Target, a DUF4279 domain-containing protein from Aminobacter: MRGISDTYVGHIHSRVSLTVRGDFDPKEITSLLGCEPKVAWKKGENVRISEKLTPTKSKTGHWHISVEAAEDIEHAIVALFDKLLPDVDWLALADRCTVQVSCGLWLSGYNQGFNLGKETLKLLSQRRISIDFDIYHDELLA
Binder, the starting nanobody: EVQLVESGGGLVQAGGSLRLSCVASGISISRLPIAWYRQPPGNERDWVATINRGRTNYADSVKGRFTVSRDNAKNTLYLQMNSLEPEDTATYYCWDFFRRIWGQGTLVTVSS

Computed backbone of the complex, before any changes:
């Protein structure tokens, strides 16, 4: 019995983010990547959460963009990189900074999964970008 | 090895103009993202502008007054500074982010 419960719980909500952390002025990262950040700060500035300032002082510079996707994490990853310049020197950037893709996944069912295909894994590994998952199951929907 | 050498600084009256040069050696600047920074007396270095390929970005404090350009044949980056204000007084540096190379700087003094 595969698909009927999966059809109702096949609505995976996701947010895919690219974060660059390091000691830099974030406007340099904007210039290197060709994209305005959603959130950014310099080392020592107040950290922003959901675009609001907090009293916490950052230990590192931060540059962040994200893409929301209702269903397909892989399309969200592709869309994320489509916002950026096509010839970024990712290896040089990874040597200077920490570069990470993060995926927030919101599941509404007990036994759900997702797939990262070979081309998506190749895209990340060729750029020396790690991927991190933060997976939520909302008990209020049960 | 790779060097960046700034020149063109000096004393200028408020409202005046000045053009800085950054000559690169040991590397071609044609595809290199290079930035201008400035360090006002007694303060930290502040980002001024970056050129990356055909894309330029400017700090809000200089937008509309400063222009970055490059001459690939001369392997030189320029910073054209117009409508100078006393607050623009600083040592100006060019910066290669990936190689972590600073030039030695050129001093700009804007008198009122």
């Amino acid at each position: 019995m595969r698909g009927i419960s999966d059809t109702y719980v096949g609505h995976i909500h996701s947010r895919v983010s690219l974060t660059v952390r390091g000691d830099f002025d974030p406007k340099e990262i904007t210039s290197l990547l060709g994209c305005e950040p959603k959130v950014a700060w310099k080392k020592g500035e107040n950290v922003r959460i959901s675009e609001k300032l907090t009293p916490t002082k950052s230990k590192t510079g931060h540059w962040h963009i994200s893409v929301e996707a209702a269903e397909d994490i892989e399309h969200a990853i592709v869309a994320l990189f489509d916002k950026l310049l096509p010839d970024v020197d990712w290896l040089a950037l990874a040597d200077r900074c920490t570069v990470q893709v993060s995926c927030g996944l919101w599941l509404s069912g007990y036994n759900q999964g997702f797939n990262l295909g070979k081309e998506t894994l190749k895209l990340l590994s060729q750029r020396r970008i790690s991927i991190d998952f933060d997976i939520y199951h909302d008990e209020l929907l049960a | 090895e790779v060097q960046l050498v700034e020149s063109g600084g000096g004393l200028v009256q408020a409202g005046g103009s000045l053009r800085l040069s950054c000559v690169a050696s040991g590397i071609s600047i044609s595809r290199l993202p290079i930035a201008w920074y400035r360090q006002p007396p007694g303060n930290e270095r502040d980002w001024v502008a970056t050129i990356n390929r055909g894309r330029t970005n400017y700090a809000d404090s200089v937008k509309g007054r400063f222009t970055v350009s490059r001459d690939n044949a001369k392997n030189t980056l320029y910073l054209q500074m117009n409508s100078l204000e006393p607050e623009d007084t600083a040592t100006y540096y060019c910066w290669d982010f990936f190689r972590r190379i600073w030039g030695q700087g050129t001093l700009v003094t804007v008198s009122s």

Where does the binder sit? It covers two neighbouring helical stretches of the target and the loops beside them. One stretch runs K27, E28, I29, T30, S31, L32; the other holds A92, L93 and R96. Loop residues F24, D25, E36, L85, D87 and C97 surround them. The surface is mixed: greasy around L32, A92 and L93, acidic at D25, E28 and D87, basic at K27 and R96. In the starting design, binder CDR3 residues F97 and F98 cover the greasy part, CDR2 works along S31 and D87, and framework residue Y37 hydrogen-bonds to E28.

How should the answers be read? Both the structures and the binding outcomes here come from computation; nothing was measured in a laboratory. Residues are numbered sequentially along each chain. Each design is compared with the template, meaning the best design so far, and its changes are kept only if it is predicted to bind better. The starting design is the first template.

What if P33, in the binder's CDR1, becomes glutamate: P33E?
Result: P33E is predicted to bind far worse, so the template keeps P33. In the template, P33 packs against the target's L32. The model gives no reliable placement for E33, so its new contacts are unknown. A likely reason is that a charged side chain is a poor partner for greasy L32.

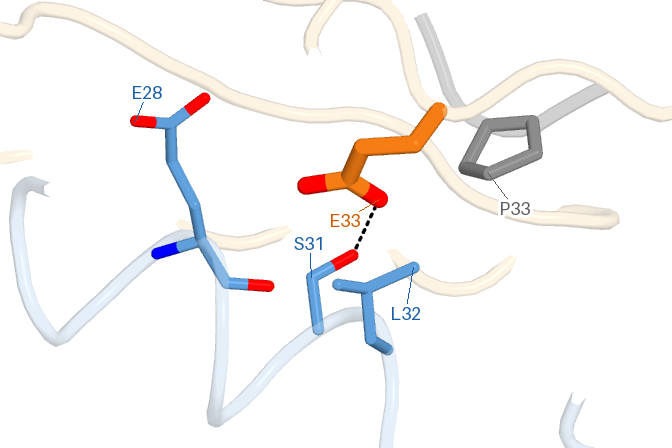
Close-up of P33E, with the old side chain in gray, the new one in orange and target residues E28, S31 and L32 in blue. The close-ups each come from a single predicted structure, whose polar contacts are dashed; the text counts only contacts that most of the models share.

What if F97, in CDR3, becomes a long, positively charged arginine: F97R?
Result: Predicted binding is far weaker with F97R, and F97 stays. The phenylalanine packs on the target's F24, L32, R96 and C97, while its backbone hydrogen-bonds to R96. R97 cannot be placed with confidence. Putting a positive charge close to the target's own R96, in place of a greasy ring, probably costs binding.

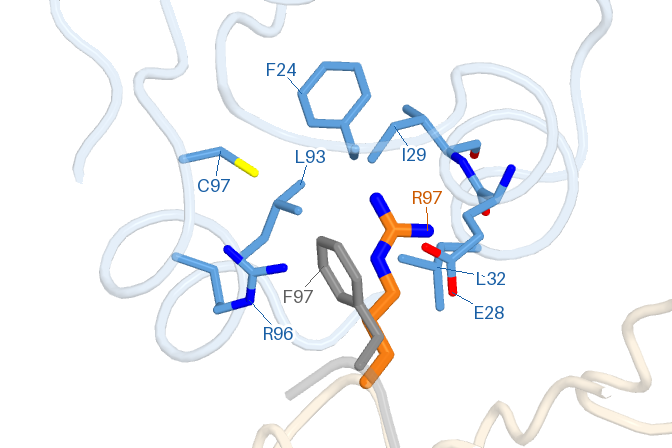
Close-up of F97R, the variant laid onto the earlier design's pose, with target residues F24, E28, I29, L32, L93, R96 and C97.

Would a larger aromatic ring serve at the same position: F97W?
Result: F97W is predicted to bind worse, though the loss is smaller than with arginine. The template is unchanged. F97 has the same contacts as before, with F24, L32, R96 and C97, and the pose of W97 is uncertain. Tryptophan is also aromatic, so the inference is that its extra bulk fits less well here.

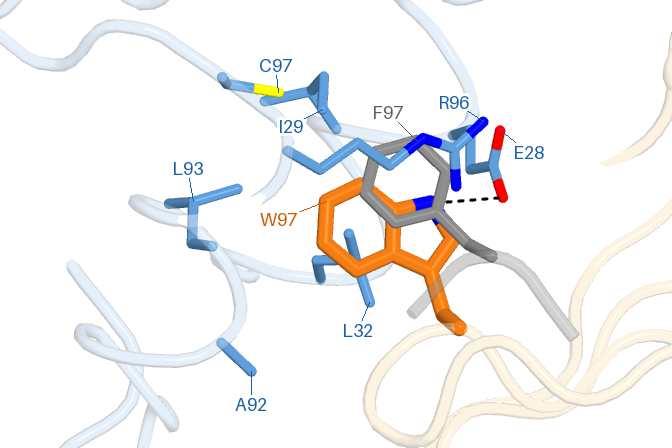
Close-up of F97W, with target residues E28, I29, L32, A92, L93, R96 and C97.

What if R100, near the end of CDR3, loses its charge but keeps much of its length: R100Q?
Result: R100Q comes out about level with the template, which therefore keeps R100. The arginine packs on the target's R96 despite carrying the same charge. Q100 still packs on R96, without the like charges. Any relief from removing that repulsion seems too small to shift the prediction.

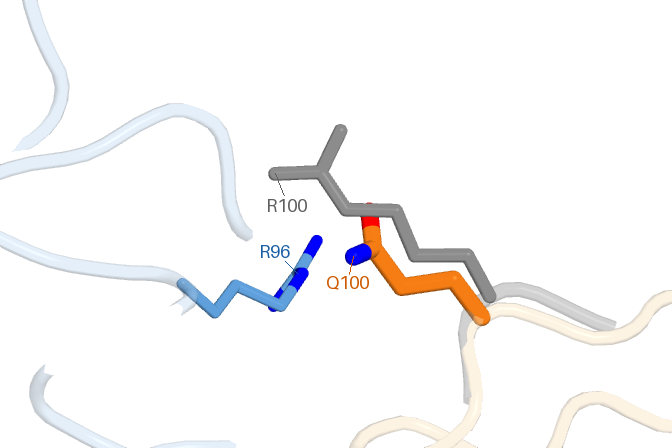
Close-up of R100Q, with target residue R96.

What if two CDR3 residues change together, F98 to leucine and R100 to lysine: F98L and R100K?
Result: The pair is predicted to bind worse, and neither change is kept. F98 packs on the target's L32, A92 and L93, and R100 packs on R96. Neither new side chain has a dependable pose. Leucine is greasy but smaller than phenylalanine and has no ring, which may leave the patch less well covered. This design alone cannot divide the loss between the two changes.

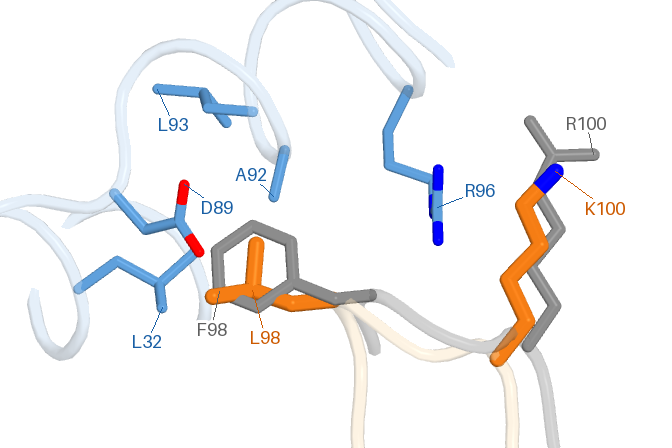
Close-up of F98L and R100K, with target residues L32, D89, A92, L93 and R96.

What if CDR2 and CDR3 change at once, N52 to glycine and F97 to methionine: N52G and F97M?
Result: A large predicted loss follows, and both original residues remain. The side chain of N52 hydrogen-bonds to the backbone of the target's S31. Glycine has no side chain to do that. F97 contributes its packing and its backbone hydrogen bond to R96, while the placement of M97 is unclear. Either change could be costly, and the design does not separate them.

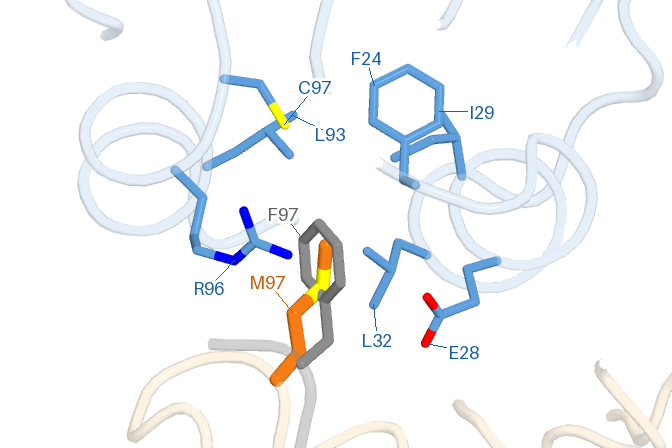
Close-up of F97M, the variant laid onto the earlier design's pose, with target residues F24, E28, I29, L32, L93, R96 and C97.

What does a small, partly polar side chain do at position 97: F97T?
Result: F97T is predicted to bind far worse, and the template still carries F97. Threonine is much smaller than phenylalanine and has no ring, so it probably cannot replace the packing on F24, L32, R96 and C97. The model does not settle where T97 goes.

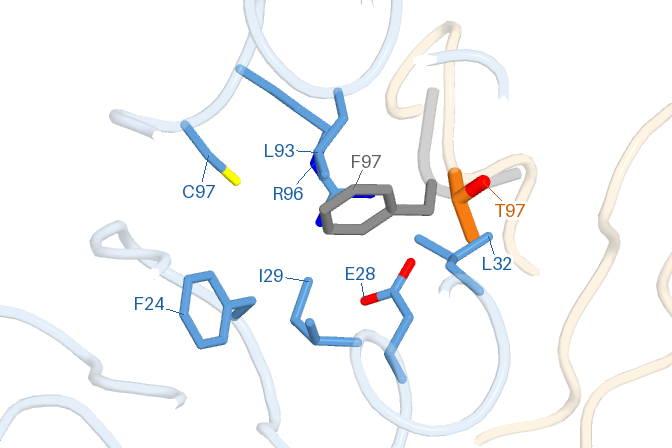
Close-up of F97T, with target residues F24, E28, I29, L32, L93, R96 and C97.

What if N57, in CDR2, is swapped for a positively charged lysine: N57K?
Result: Predicted binding is far weaker with N57K, so N57 stays. The asparagine both hydrogen-bonds to and packs on the target's S31. K57 has no pose firm enough to interpret. A charged side chain appears to be a poor replacement for a neutral one here, but the contacts do not show why the loss is so large.

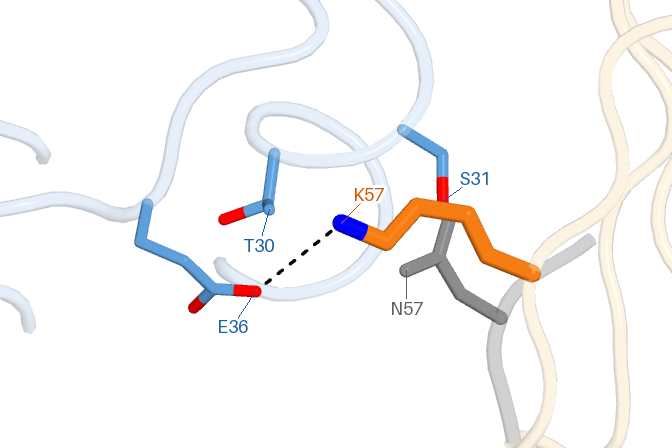
Close-up of N57K, with target residues T30, S31 and E36.

What if A35, in CDR1, gains a hydroxyl group by becoming serine: A35S?
Result: A35S is predicted to bind far better and becomes the new template. A35 makes only slight contact with the target's E28, whereas S35 hydrogen-bonds to it. A small polar group facing an acidic residue is a sensible match. Other contacts shift too: binder W47 now packs on E28, D60 forms a salt bridge with K27, and F97 reaches I29, while R53 loses its hydrogen bond to the backbone of D87.

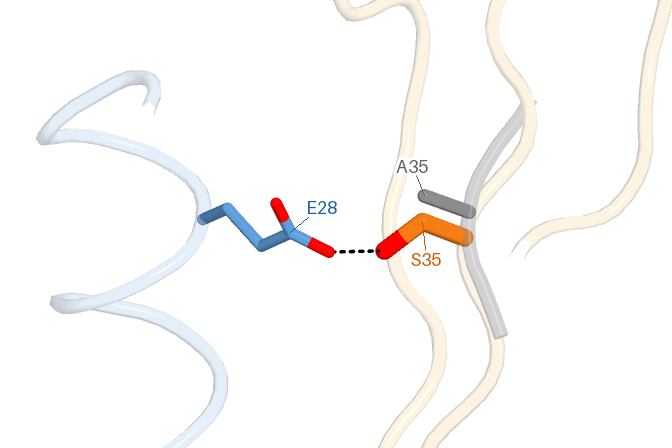
Close-up of A35S, with target residue E28.

With S35 in place, what if R55 in CDR2 becomes serine and R100 becomes aspartate: R55S and R100D?
Result: The double change brings a large predicted loss, and the template keeps both arginines. R55 packs on the target's L85, a contact that short serine may not reach. R100 packs on R96 and now also hydrogen-bonds to the backbone of D95. Aspartate would put a negative charge near R96, which might have been expected to help, so the contacts do not fully explain the result. Nor can the loss be assigned to one change.

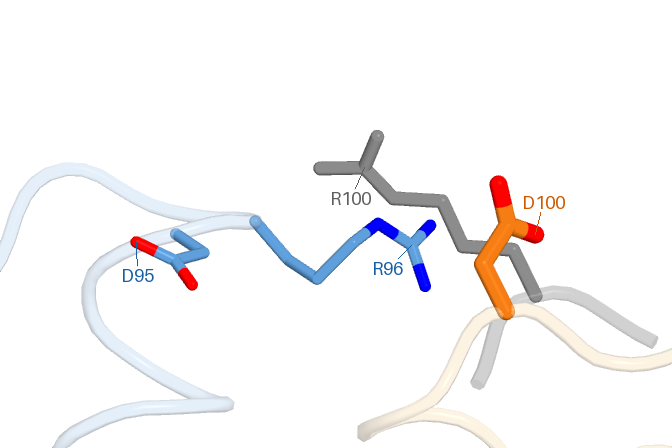
Close-up of R100D, with target residues D95 and R96.

What if R100 changes alone, keeping its positive charge: R100K?
Result: R100K makes almost no difference to predicted binding, and R100 is retained. K100 still packs on R96 and still sits near its like charge. The hydrogen bond to the backbone of D95 is gone, as is the packing of binder F97 on L93. Since the prediction hardly moves, neither contact looks decisive.

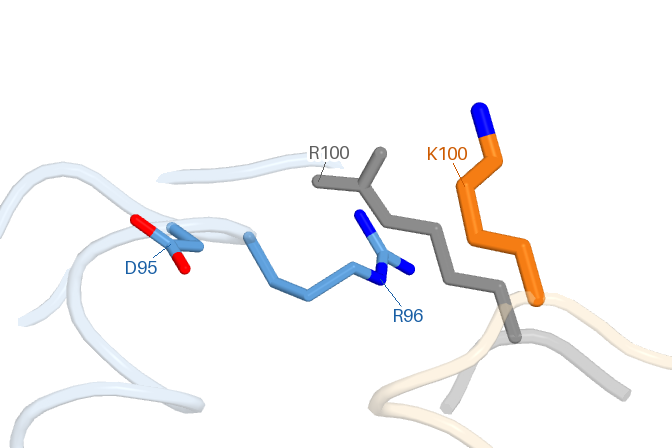
Close-up of R100K, with target residues D95 and R96.

What if N57 becomes greasy instead of charged: N57L?
Result: N57L is predicted to bind better, and L57 joins S35 in the template. N57 hydrogen-bonds to S31 and packs on it; L57 gives up the hydrogen bond but packs on both T30 and S31. The greasy contact may be worth more here than the polar one. The gain comes despite losses elsewhere: W47 packing on E28, the N52 hydrogen bond to the backbone of L32, and the D60 salt bridge with K27.

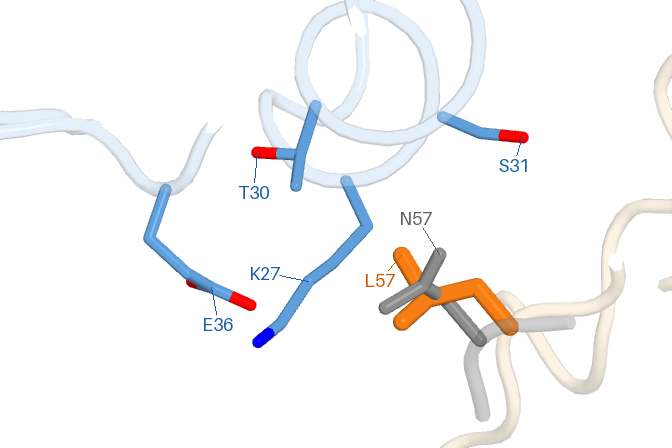
Close-up of N57L, with target residues K27, T30, S31 and E36.

Can a smaller, more polar aromatic ring stand in at position 97: F97H?
Result: F97H is predicted to bind far worse, and F97 remains. In this template the phenylalanine packs on F24, E28, L32, R96 and C97, with its backbone hydrogen-bonded to R96. H97 has no well-defined pose. Histidine keeps a ring but is more polar, so being aromatic does not seem to be enough.

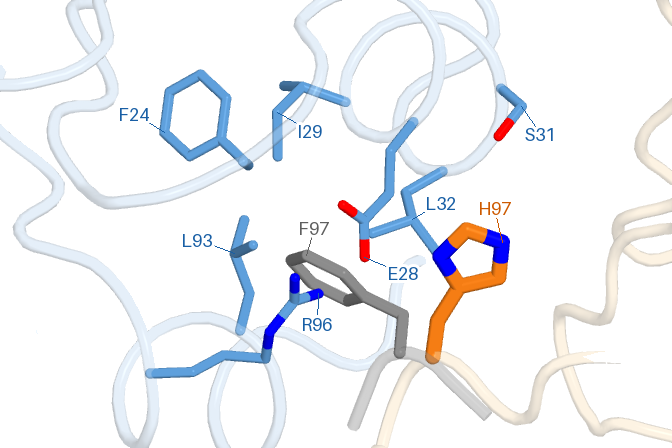
Close-up of F97H, with target residues F24, E28, I29, S31, L32, L93 and R96.

What if P33 becomes leucine while T50, in CDR2, becomes asparagine: P33L and T50N?
Result: Together they give a predicted gain, and both enter the template beside S35 and L57. L33 still packs on L32, greasy against greasy. T50 only packs on S31, while N50 hydrogen-bonds to it. W47 also packs on E28 again, and L57 extends to K27. In exchange, W95 loses its hydrogen bond to E28, and F97 no longer packs on L32 or C97. The share owed to each change is unknown.

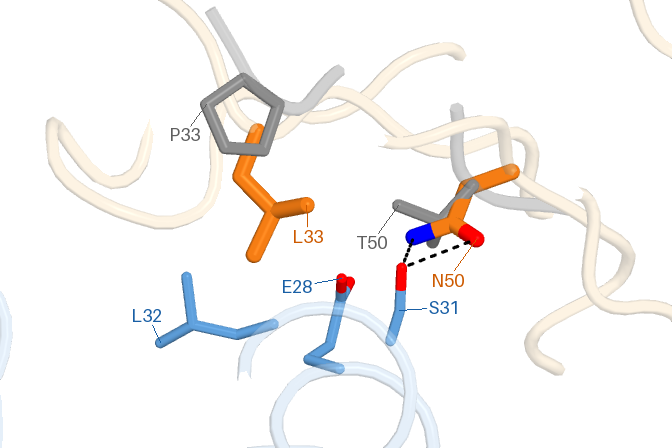
Close-up of P33L and T50N, with target residues E28, S31 and L32.

What if F97 becomes methionine while R100 becomes glutamine: F97M and R100Q?
Result: This pair is predicted to bind worse, and the template keeps F97 and R100. F97 packs on F24, E28, I29 and R96, and its backbone hydrogen-bonds to R96. M97 holds on to E28 and I29 only. Q100 still packs on R96, though binder F98 no longer does. Flexible methionine seems to cover the site less fully than a ring, but the two changes were not separated in this template.

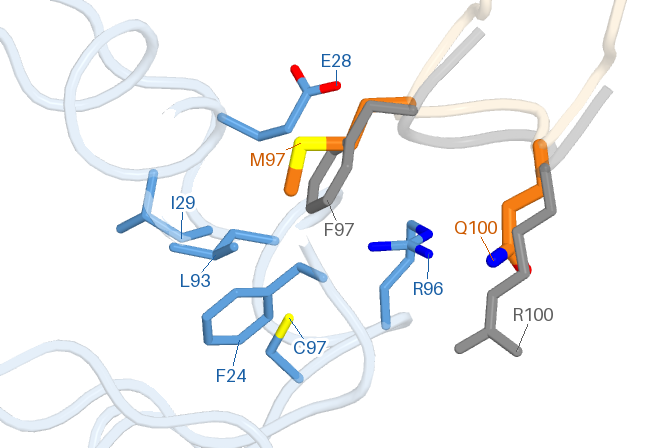
Close-up of F97M and R100Q, with target residues F24, E28, I29, L93, R96 and C97.

Which design is the overall best? It is the template carrying P33L, A35S, T50N and N57L, predicted to bind far better than the starting design: EVQLVESGGGLVQAGGSLRLSCVASGISISRLLISWYRQPPGNERDWVANINRGRTLYADSVKGRFTVSRDNAKNTLYLQMNSLEPEDTATYYCWDFFRRIWGQGTLVTVSS

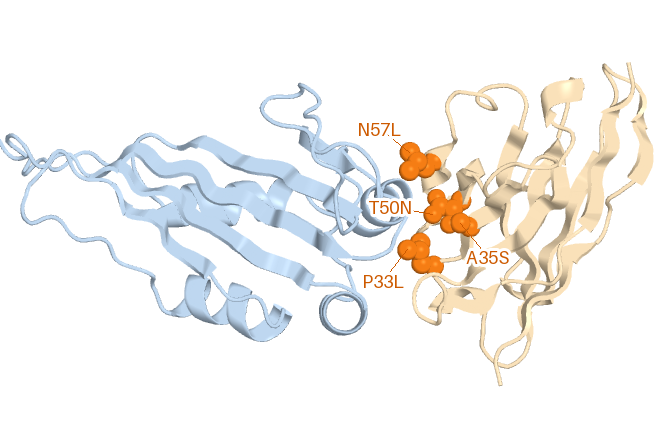
The whole final complex, with the target in pale blue, the binder in pale orange, and the side chains that differ from the start as orange spheres.

What does this target want from a binder? The predictions favor a greasy aromatic anchor at position 97, and specifically phenylalanine. Arginine, threonine, histidine and the bulkier tryptophan are each predicted to be worse there, and methionine fares poorly in both pairs that include it. Phenylalanine also looks sensible at 98, against L32 and A92, although leucine was tried there only together with R100K.

Facing E28, a small hydrogen-bonding residue is favored: A35S, tested alone, gives a large predicted gain. Along T30 and S31, position 57 favors greasy leucine over asparagine, and lysine is best avoided. Position 33, over L32, should not carry glutamate; leucine looks suitable, as does asparagine at 50 beside S31, but those two were tested only as a pair.

Position 100 is more forgiving. Glutamine and lysine each leave the prediction about level, while aspartate appears only in a poor pair with R55S. Keeping N52, which hydrogen-bonds to the backbone of S31, and R55, which packs on L85, is the cautious choice, since each was replaced only alongside another change. R53, with its salt bridge to D87, and Y37, with its hydrogen bond to E28, also belong to the final predicted interface, but neither was varied, so their importance remains untested.